Side-chain changes in a minibinder against an HTH LuxR-type domain protein

The target is an HTH LuxR-type domain-containing protein from the Terrabacteria group.

Target sequence: MDDDVRRKQNEIIIGIYTTPVEDLLISCCEGLREIIPFDHSYTALNDQSDRFKAAFNCQSMDTDEETTALYADYYHTIDYLSWFYNQGIPATVRSTDLVPPEVIEQSRIHQEWESRMGIFYTATACIATDGILFGTISLMRAKEQGNFSDEEMRILNEVNEHLCNRFRLAYPNGVNRFMMDCNVDSIIATYFLSQREWEVCSLLVKGMSRAKIADSLSISKNTLKHHVASIYRKMHVSNGMQFFAAFNRALKNNDNSKSDSDIT

Starting binder sequence: LKIPKLTKEEIYQILEEVIQEYKKYGVEMTEEQKQSYVDTAAELPIFTEEGMRYLIIMILRADGIGNIPDPND

Folding the sequences together gives this model.
């Protein structure tokens, strides 16, 4: 392995542990581009609470917003690789490892969605552990650029091992759309939460136990109880289910101001 | 586009099953607590028993009802 490749891979791995989750997967793609050539990329988190493990926080490189949105809105339902992703098995695969090129060429997702980007070959990292799918990174190339090599797949796999480790440690119950930082910012603005209350909210939405939240913030369990009571009072909620529902309402309000395509 | 949601009766049944399964971790809820959870959860876009179960367990843990362990701890 080239010294420059090794150094860049190390920088990517350090970034995996320091980048906020909202930007994590696309930031990995930005770093990976320096050592694995690709024309387009697509990243998404997968909502564990959704019937179809719906993609959210969908981001892309070199792809227009309409094309990016079409995957989450429709093409995920006819993606021939969805059966593989949804098993929650950590893996790094090329589409050609699972499906013959002839089948790929004839698929609706290729003819209707991949063709918009001029791509044919994909390399996908399934970020998962113990049956829980956290998200995916897909790197995509035009047919004439050639398939992803075994060495490129080894690099992607090593990066994915760290992604899987980060998510396993931070989100042992999987991820959900309620935990995104944009929702927390909306709640802060609506209910005038203090900085400390913001920090508590950010951990509560992850579904962490009270003991772990208190330890993470270096406060007593009684201090945490008072913060949660203050948050609930400010938000006019009386339990955790109502607390999480308030984030769902905030998400819908933000979507109305930013996009009409979100059905959640 | 409307996708069918779980009914309150279905959610209540899921909640009862979770309470029974996690009773060994001290999970207990009054009828008032259960009804509040059910009424609110019925408004959420959760369409499967598996998804609702996952959400309920996550929220009970964060709400400090009982001592449900974090996975891998």
């Amino acid at each position: 392995m080239d010294d420059d490749v090794r150094r860049k891979q190390n920088e990517i791995i350090i970034g995996i542990y320091t980048t906020p989750v909202e930007d994590l997967l696309i930031s990995c793609c930005e770093g990976l581009r320096e050592i694995i050539p690709f024309d387009h990329s697509y990243t998404a988190l997968n909502d564990q609470s959704d019937r179809f493990k719906a993609a959210f926080n969908c981001q892309s490189m070199d792809t227009d917003e309409e094309t990016t949105a079409l995957y989450a809105d429709y093409y995920h339902t006819i993606d021939y690789l969805s059966w593989f992703y949804n098993q929650g098995i950590p893996a790094t695969v090329r589409s050609t490892d699972l499906v013959p090129p002839e089948v790929i060429e004839q698929s609706r997702i290729h003819q209707e969605w991949e063709s918009r980007m001029g791509i044919f070959y994909t390399a996908t990292a399934c970020i998962a552990t113990d049956g829980i799918l956290f998200g995916t990174i897909s790197l995509m190339r035009a047919k004439e650029q050639g398939n992803f090599s075994d060495e490129e797949m080894r690099i992607l796999n090593e990066v994915n091992e760290h992604l899987c480790n980060r998510f396993r440690l931070a989100y042992p119950n999987g991820v959900n759309r309620f935990m995104m930082d944009c929702n927390v910012d909306s709640i802060i603005a609506t209910y005038f939460l203090s900085q400390r209350e913001w920090e508590v909210c950010s951990l509560l939405v992850k579904g962490m136990s009270r003991a772990k939240i208190a330890d993470s913030l270096s406060i007593s369990k009684n201090t945490l109880k008072h913060h949660v009571a203050s948050i609930y009072r400010k938000m006019h909620v009386s339990n955790g289910m109502q607390f999480f529902a308030a984030f769902n309402r905030a998400l819908k309000n933000n979507d109305n101001s930013k996009s009409d395509s979100d059905i959640t | 586009l409307k996708i069918p949601k779980l009914t309150k009766e279905e959610i209540y049944q899921i909640l009862e099953e979770v309470i029974q399964e996690y009773k060994k971790y001290g999970v207990e809820m009054t009828e008032e607590q259960k009804q509040s959870y059910v009424d609110t959860a019925a408004e959420l876009p959760i369409f499967t028993e598996e998804g609702m179960r996952y959400l309920i367990i996550m929220i009970l843990r964060a709400d400090g009802i009982g001592n449900i362990p974090d996975p891998n701890d």

All structures and binding effects described here are computed, and however reasonable they look, none has been measured.

1. The first design applies p.Leu1Tyr + p.Leu55Ile to the starting binder, its parent. Leu1 only brushes target Ile263, and Leu55, in helix 3, grazes target Phe178. The pair is predicted to be harmless but brings no gain, so the parent stays. Tyr1 finds no steady partner, while Ile55 rests against target Ser49.

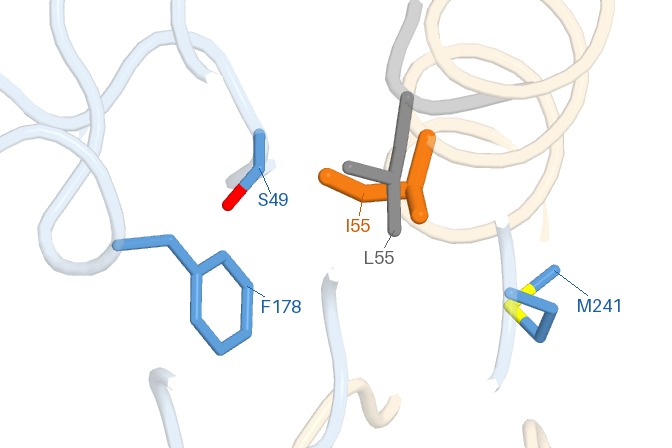
The p.Leu55Ile change, old side chain gray and new orange, with target Ser49, Phe178 and Met241 in blue. Here and below, any dashes link polar atoms that lie close in one sampled model; the text goes by what most predictions agree on, which may be fewer bonds.

2. In p.Ala41Pro + p.Ile56Met, both positions face target Met241: Ala41 of helix 2 lies against it, and Ile56 of helix 3 just reaches it. Predicted binding is about unchanged, and neither change is kept. Met56 gains the contact that Pro41 loses, so the effects may cancel.

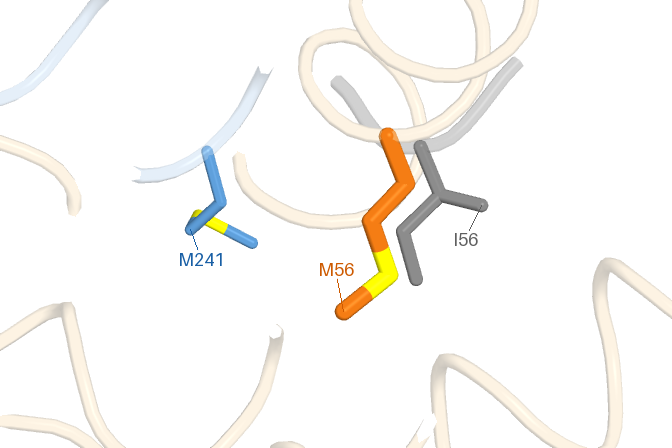
The p.Ile56Met change beside target Met241.

3. The change p.Phe47Lys replaces a loop residue that leans on target Arg51. The design is level with the parent by the score and is set aside. Lys47 has no lasting contact, suggesting that the ring contributes little in this pose.

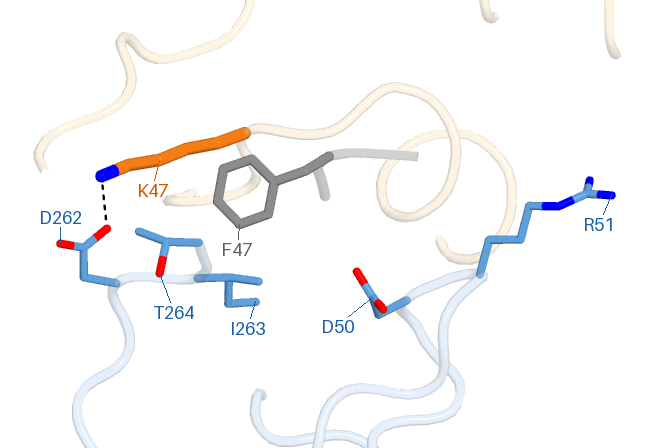
The p.Phe47Lys change with target Asp50, Arg51 and Ile263.

4. Next comes p.Ile46Pro + p.Met58Lys. Loop residue Ile46 touches target Ser49, and Met58 in helix 3 meets target Gly207 and Phe244. This design is predicted to bind more tightly and becomes the parent. The binder shifts, with Lys58 lying against target Ile14 and Gly207 and hydrogen-bonding to the backbone of target Lys206, while Pro46 makes only glancing contacts. Lysine offers a donor that methionine lacks, and proline may stiffen the loop, but either could be responsible.

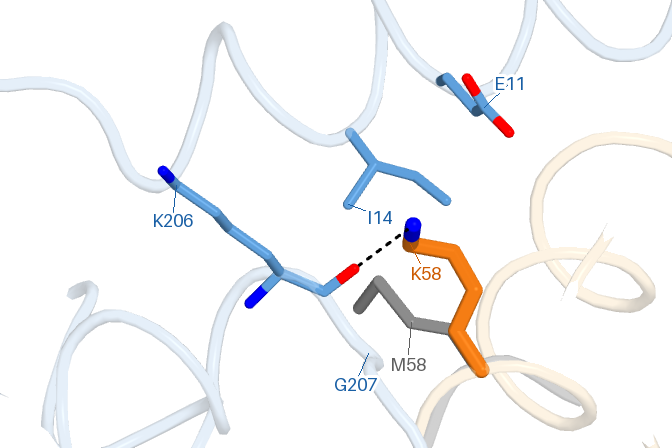
The p.Met58Lys change with target Ile14, Lys206 and Gly207, the old binder laid onto the new pose.

5. The pair p.Tyr37His + p.Ala62Leu alters Tyr37 in helix 2, which covers target Asn239 and Met241, and Ala62 in helix 3, which touches target Leu204 and Gly207 and bonds through its backbone to target Arg210. It is predicted to weaken binding and is dropped. The new residues keep most of these contacts, but binder Ser36, Lys58 and Arg61 lose hydrogen bonds. The bulkier leucine may nudge its neighbours away, though the histidine could also contribute.

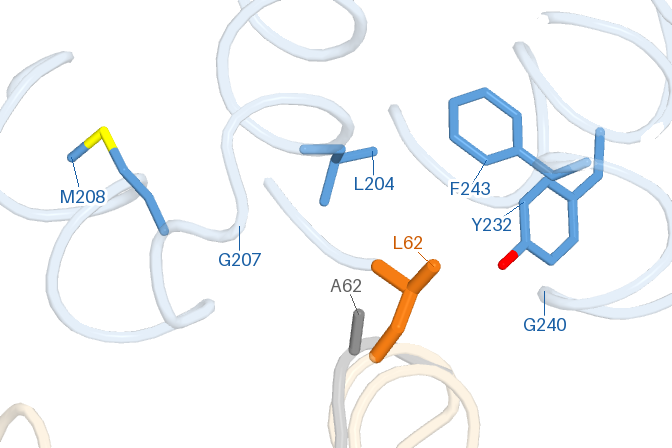
The p.Ala62Leu change among target Leu204, Gly207 and Tyr232.

6. With p.Pro71Phe, the change falls in the binder's tail, where proline skims target Arg7 and Glu11. The result is inferior by the score, and the parent stands. Phe71 settles against target Arg7, but binder Arg61 and Ala62 lose touch with target Met208 and Leu204, respectively. The tail's gain seems to come at the expense of helix 3.

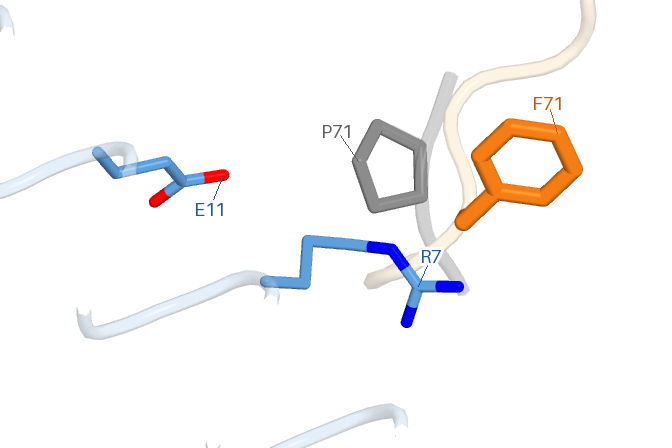
The p.Pro71Phe change near target Arg7 and Glu11.

7. The design p.Tyr37Leu + p.Pro46Leu replaces the ring over target Asn239 and Met241 and the proline that brushes target Tyr17, His162 and Asn165. It is predicted to bind far more weakly and is discarded. No reliable pose emerges, so contacts cannot explain the loss; aromatic packing, loop rigidity or both may matter.

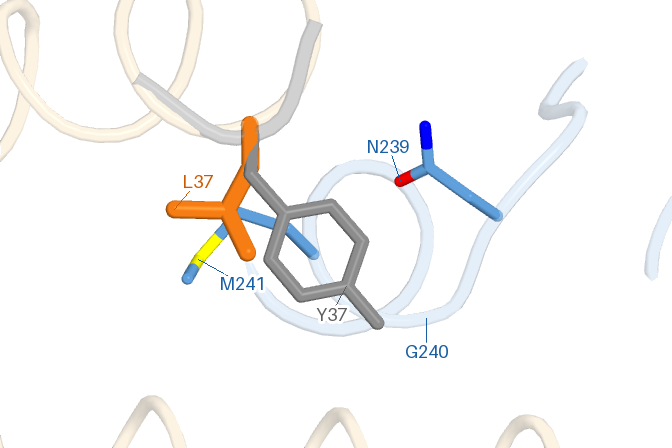
The p.Tyr37Leu change laid onto the parent's pose, with target Asn239, Gly240 and Met241.

8. In helix 3, p.Glu50Tyr replaces a glutamate that forms a salt bridge with target Arg6. The change is predicted to be harmful and is not kept. Tyr50 still touches and hydrogen-bonds to that arginine, but a neutral hydroxyl is probably a poor substitute for a complementary charge.

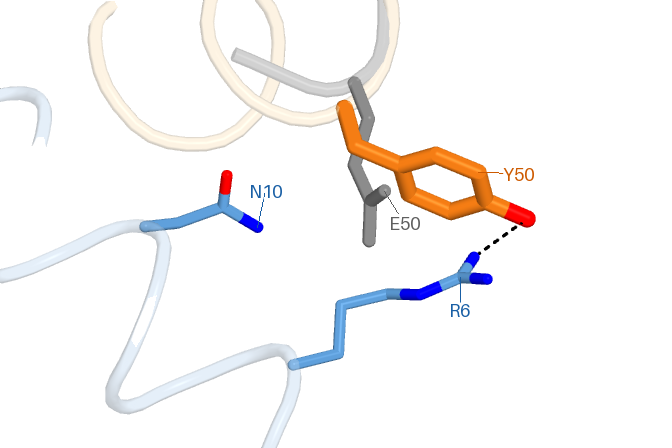
The p.Glu50Tyr change with target Arg6 and Asn10.

9. Further along the helix is p.Arg61Tyr. Arg61 hydrogen-bonds to the backbone of target Gly207 and lies along target Met208 and Ser209. The change is predicted to impair binding severely, so arginine stays. Tyr61 engages only target Ser209, and binder Asp63 loses its backbone bond to target Arg210. A rigid ring apparently cannot follow this target loop as a long, flexible donor can.

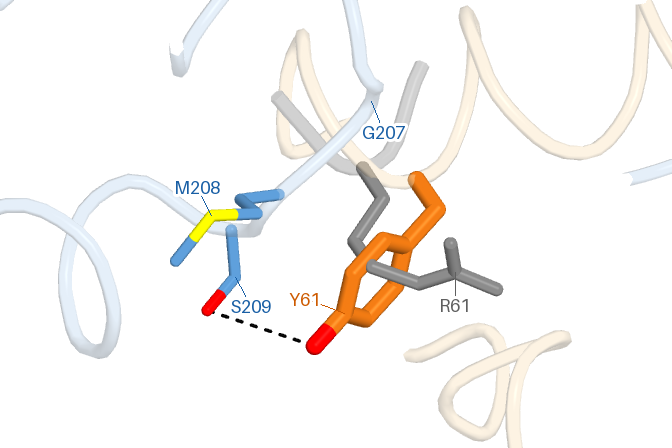
The p.Arg61Tyr change beside target Gly207, Met208 and Ser209.

10. The changes p.Ser36His + p.Lys58Glu involve two hydrogen-bonding residues: Ser36 of helix 2 bonds to target Asn239 and Gln242, and Lys58 to the backbone of target Lys206. By the score the design is far inferior, and it is dropped. It cannot be placed with confidence. Histidine may crowd the serine's site, and glutamate cannot donate to a backbone carbonyl, but neither is tested alone.

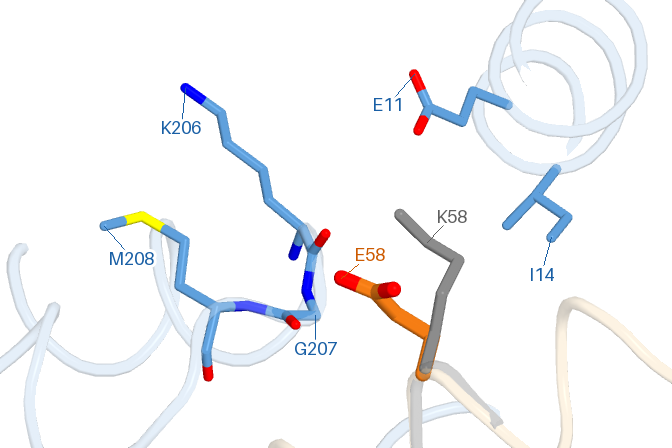
The p.Lys58Glu change laid onto the parent's pose, with target Glu11, Lys206 and Gly207.

11. In p.Ala41Tyr + p.Phe47Met, the alanine sits against target Met241, and the phenylalanine now contacts target Ile14 and Tyr17. Together the changes are predicted to weaken binding greatly, and the parent remains. The pose is too uncertain to read, though a tyrosine may simply not fit in the alanine's space.

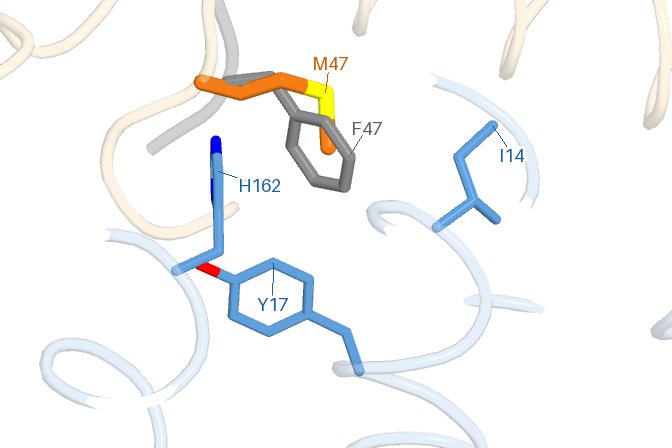
The p.Phe47Met change laid onto the parent's pose, with target Ile14, Tyr17 and His162.

12. Two loop positions change in p.Pro46His + p.Asp73Trp. Pro46 lightly touches target Tyr17, His162 and Asn165, while binder Asp73 has no steady partner. The design is predicted to bind more weakly and is left behind. His46 hydrogen-bonds to target Asp262 and Trp73 merely grazes the surface, while the pose shifts and binder Ile3 leaves target Glu161 and His162. The new bond may not repay the lost packing.

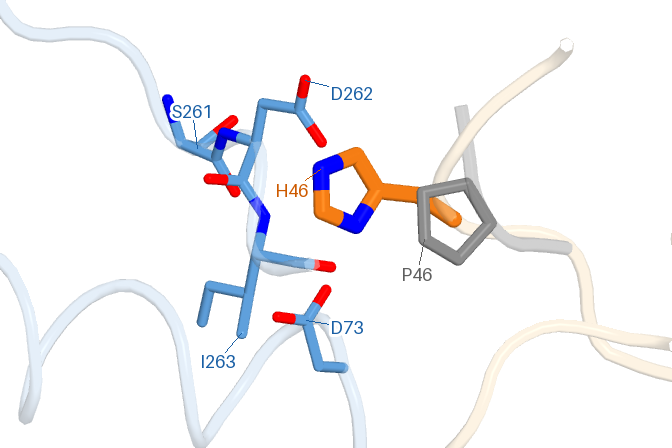
The p.Pro46His change with target Ser261, Asp262 and Ile263, the old binder laid onto the new pose.

13. Both parts of p.Ile56Leu + p.Ala62Pro lie in helix 3. Ile56 just reaches target Met241, and Ala62 contacts target Leu204, Gly207 and Arg210. The pair is predicted to be very harmful and is rejected. There is no dependable pose, but proline is the likelier cause, since it lacks an amide hydrogen and can distort a helix whose backbone bonds to the target here.

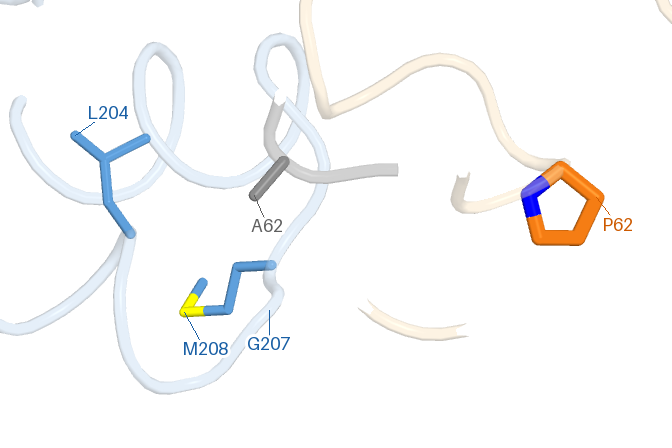
The p.Ala62Pro change laid onto the parent's pose, with target Leu204, Gly207 and Met208.

14. The change p.Gly51Gln adds a side chain in helix 3, where glycine scarcely meets target Asn10 and Ile14. It is predicted to improve binding, giving a new parent. Gln51 rests on target Asn10 and Ile13 and hydrogen-bonds to target Glu158. It probably fills unused space, and may also steady the helix.

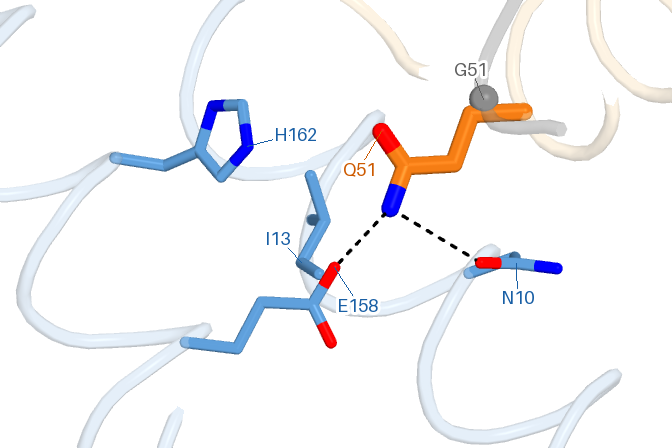
The p.Gly51Gln change with target Asn10, Ile13 and Glu158.

15. The design p.Phe47Lys + p.Ile59Ala replaces the ring on target Ile14 and Tyr17 and a helix 3 isoleucine on target Gly240, Met241 and Phe244. It is superior by the score and becomes the parent. Lys47 has no stable contact, and Ala59 keeps target Gly240 and Met241. In the shifted pose, binder Leu55 reaches target Met241 and binder Lys58 reaches target Phe244. Removing isoleucine may let the helix seat differently, although its share is not isolated.

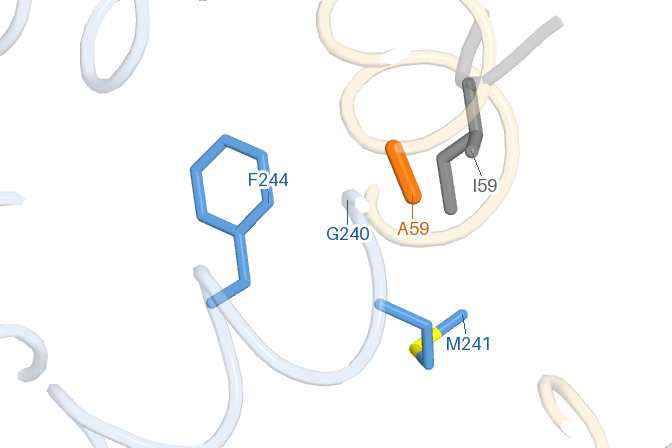
The p.Ile59Ala change facing target Gly240, Met241 and Phe244.

16. With p.Lys47Phe + p.Ala59Met, the unengaged lysine reverts, and the alanine on target Gly240 and Met241 grows longer. Predicted binding hardly moves, so the parent is retained. The pose shifts, Phe47 meets target Ile13, Ile14 and Tyr17, and Met59 reaches target Phe244 as binder Lys58 leaves it. Small size at binder position 59 thus seems inessential; avoiding isoleucine's branch near the backbone may matter more, though the paired changes leave this uncertain.

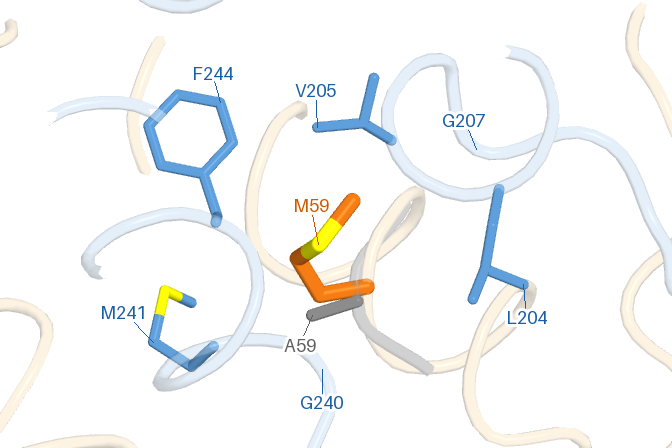
The p.Ala59Met change with target Gly240, Met241 and Phe244, the old binder laid onto the new pose.

The best overall is design 15, which carries p.Ile46Pro + p.Phe47Lys + p.Gly51Gln + p.Met58Lys + p.Ile59Ala. It is predicted to bind far more tightly than the starting binder, with a confidently modelled interface.

Final binder sequence: LKIPKLTKEEIYQILEEVIQEYKKYGVEMTEEQKQSYVDTAAELPPKTEEQMRYLIIKALRADGIGNIPDPND

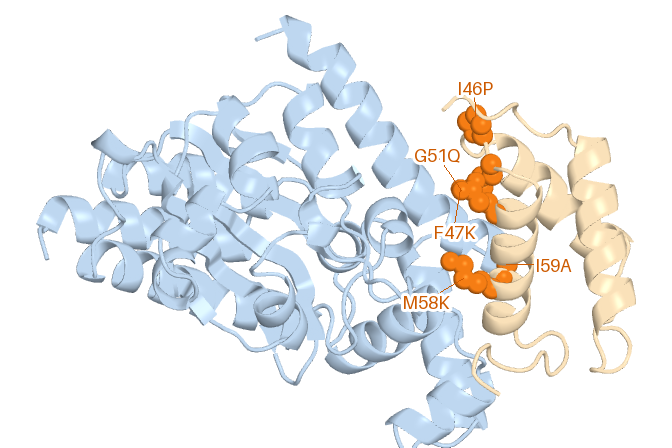
The final complex, target pale blue and binder pale orange, with side chains that differ from the start as orange spheres.

The predictions favor a binder that covers the target helix around Met241 and Phe244 and surrounds that patch with polar bonds. Binder Tyr37, Thr40, Ala41, Leu44, Leu55 and Ala59 supply the packing, with a ring apparently suited to position 37, a small residue to 41, and alanine or possibly methionine to 59. Long, positively charged side chains at binder positions 58 and 61 suit the target loop around Gly207, and binder Ala62 offers its backbone to target Arg210. Short polar or acidic groups complete the interface: binder Ser36, Asp63, Asp70 and Asp73 pair with target Asn239, Tyr232, Ser209 and Lys212, respectively.

Single changes give the clearest predicted preferences in the binder: glutamate over tyrosine at 50, glutamine over glycine at 51, arginine over tyrosine at 61, and proline over phenylalanine at 71. Less certainly, because the changes come in pairs, the predictions favor keeping Tyr37 and Pro46 and avoiding bulk at 36 or 41, a negative charge at 58, and leucine or proline at 62.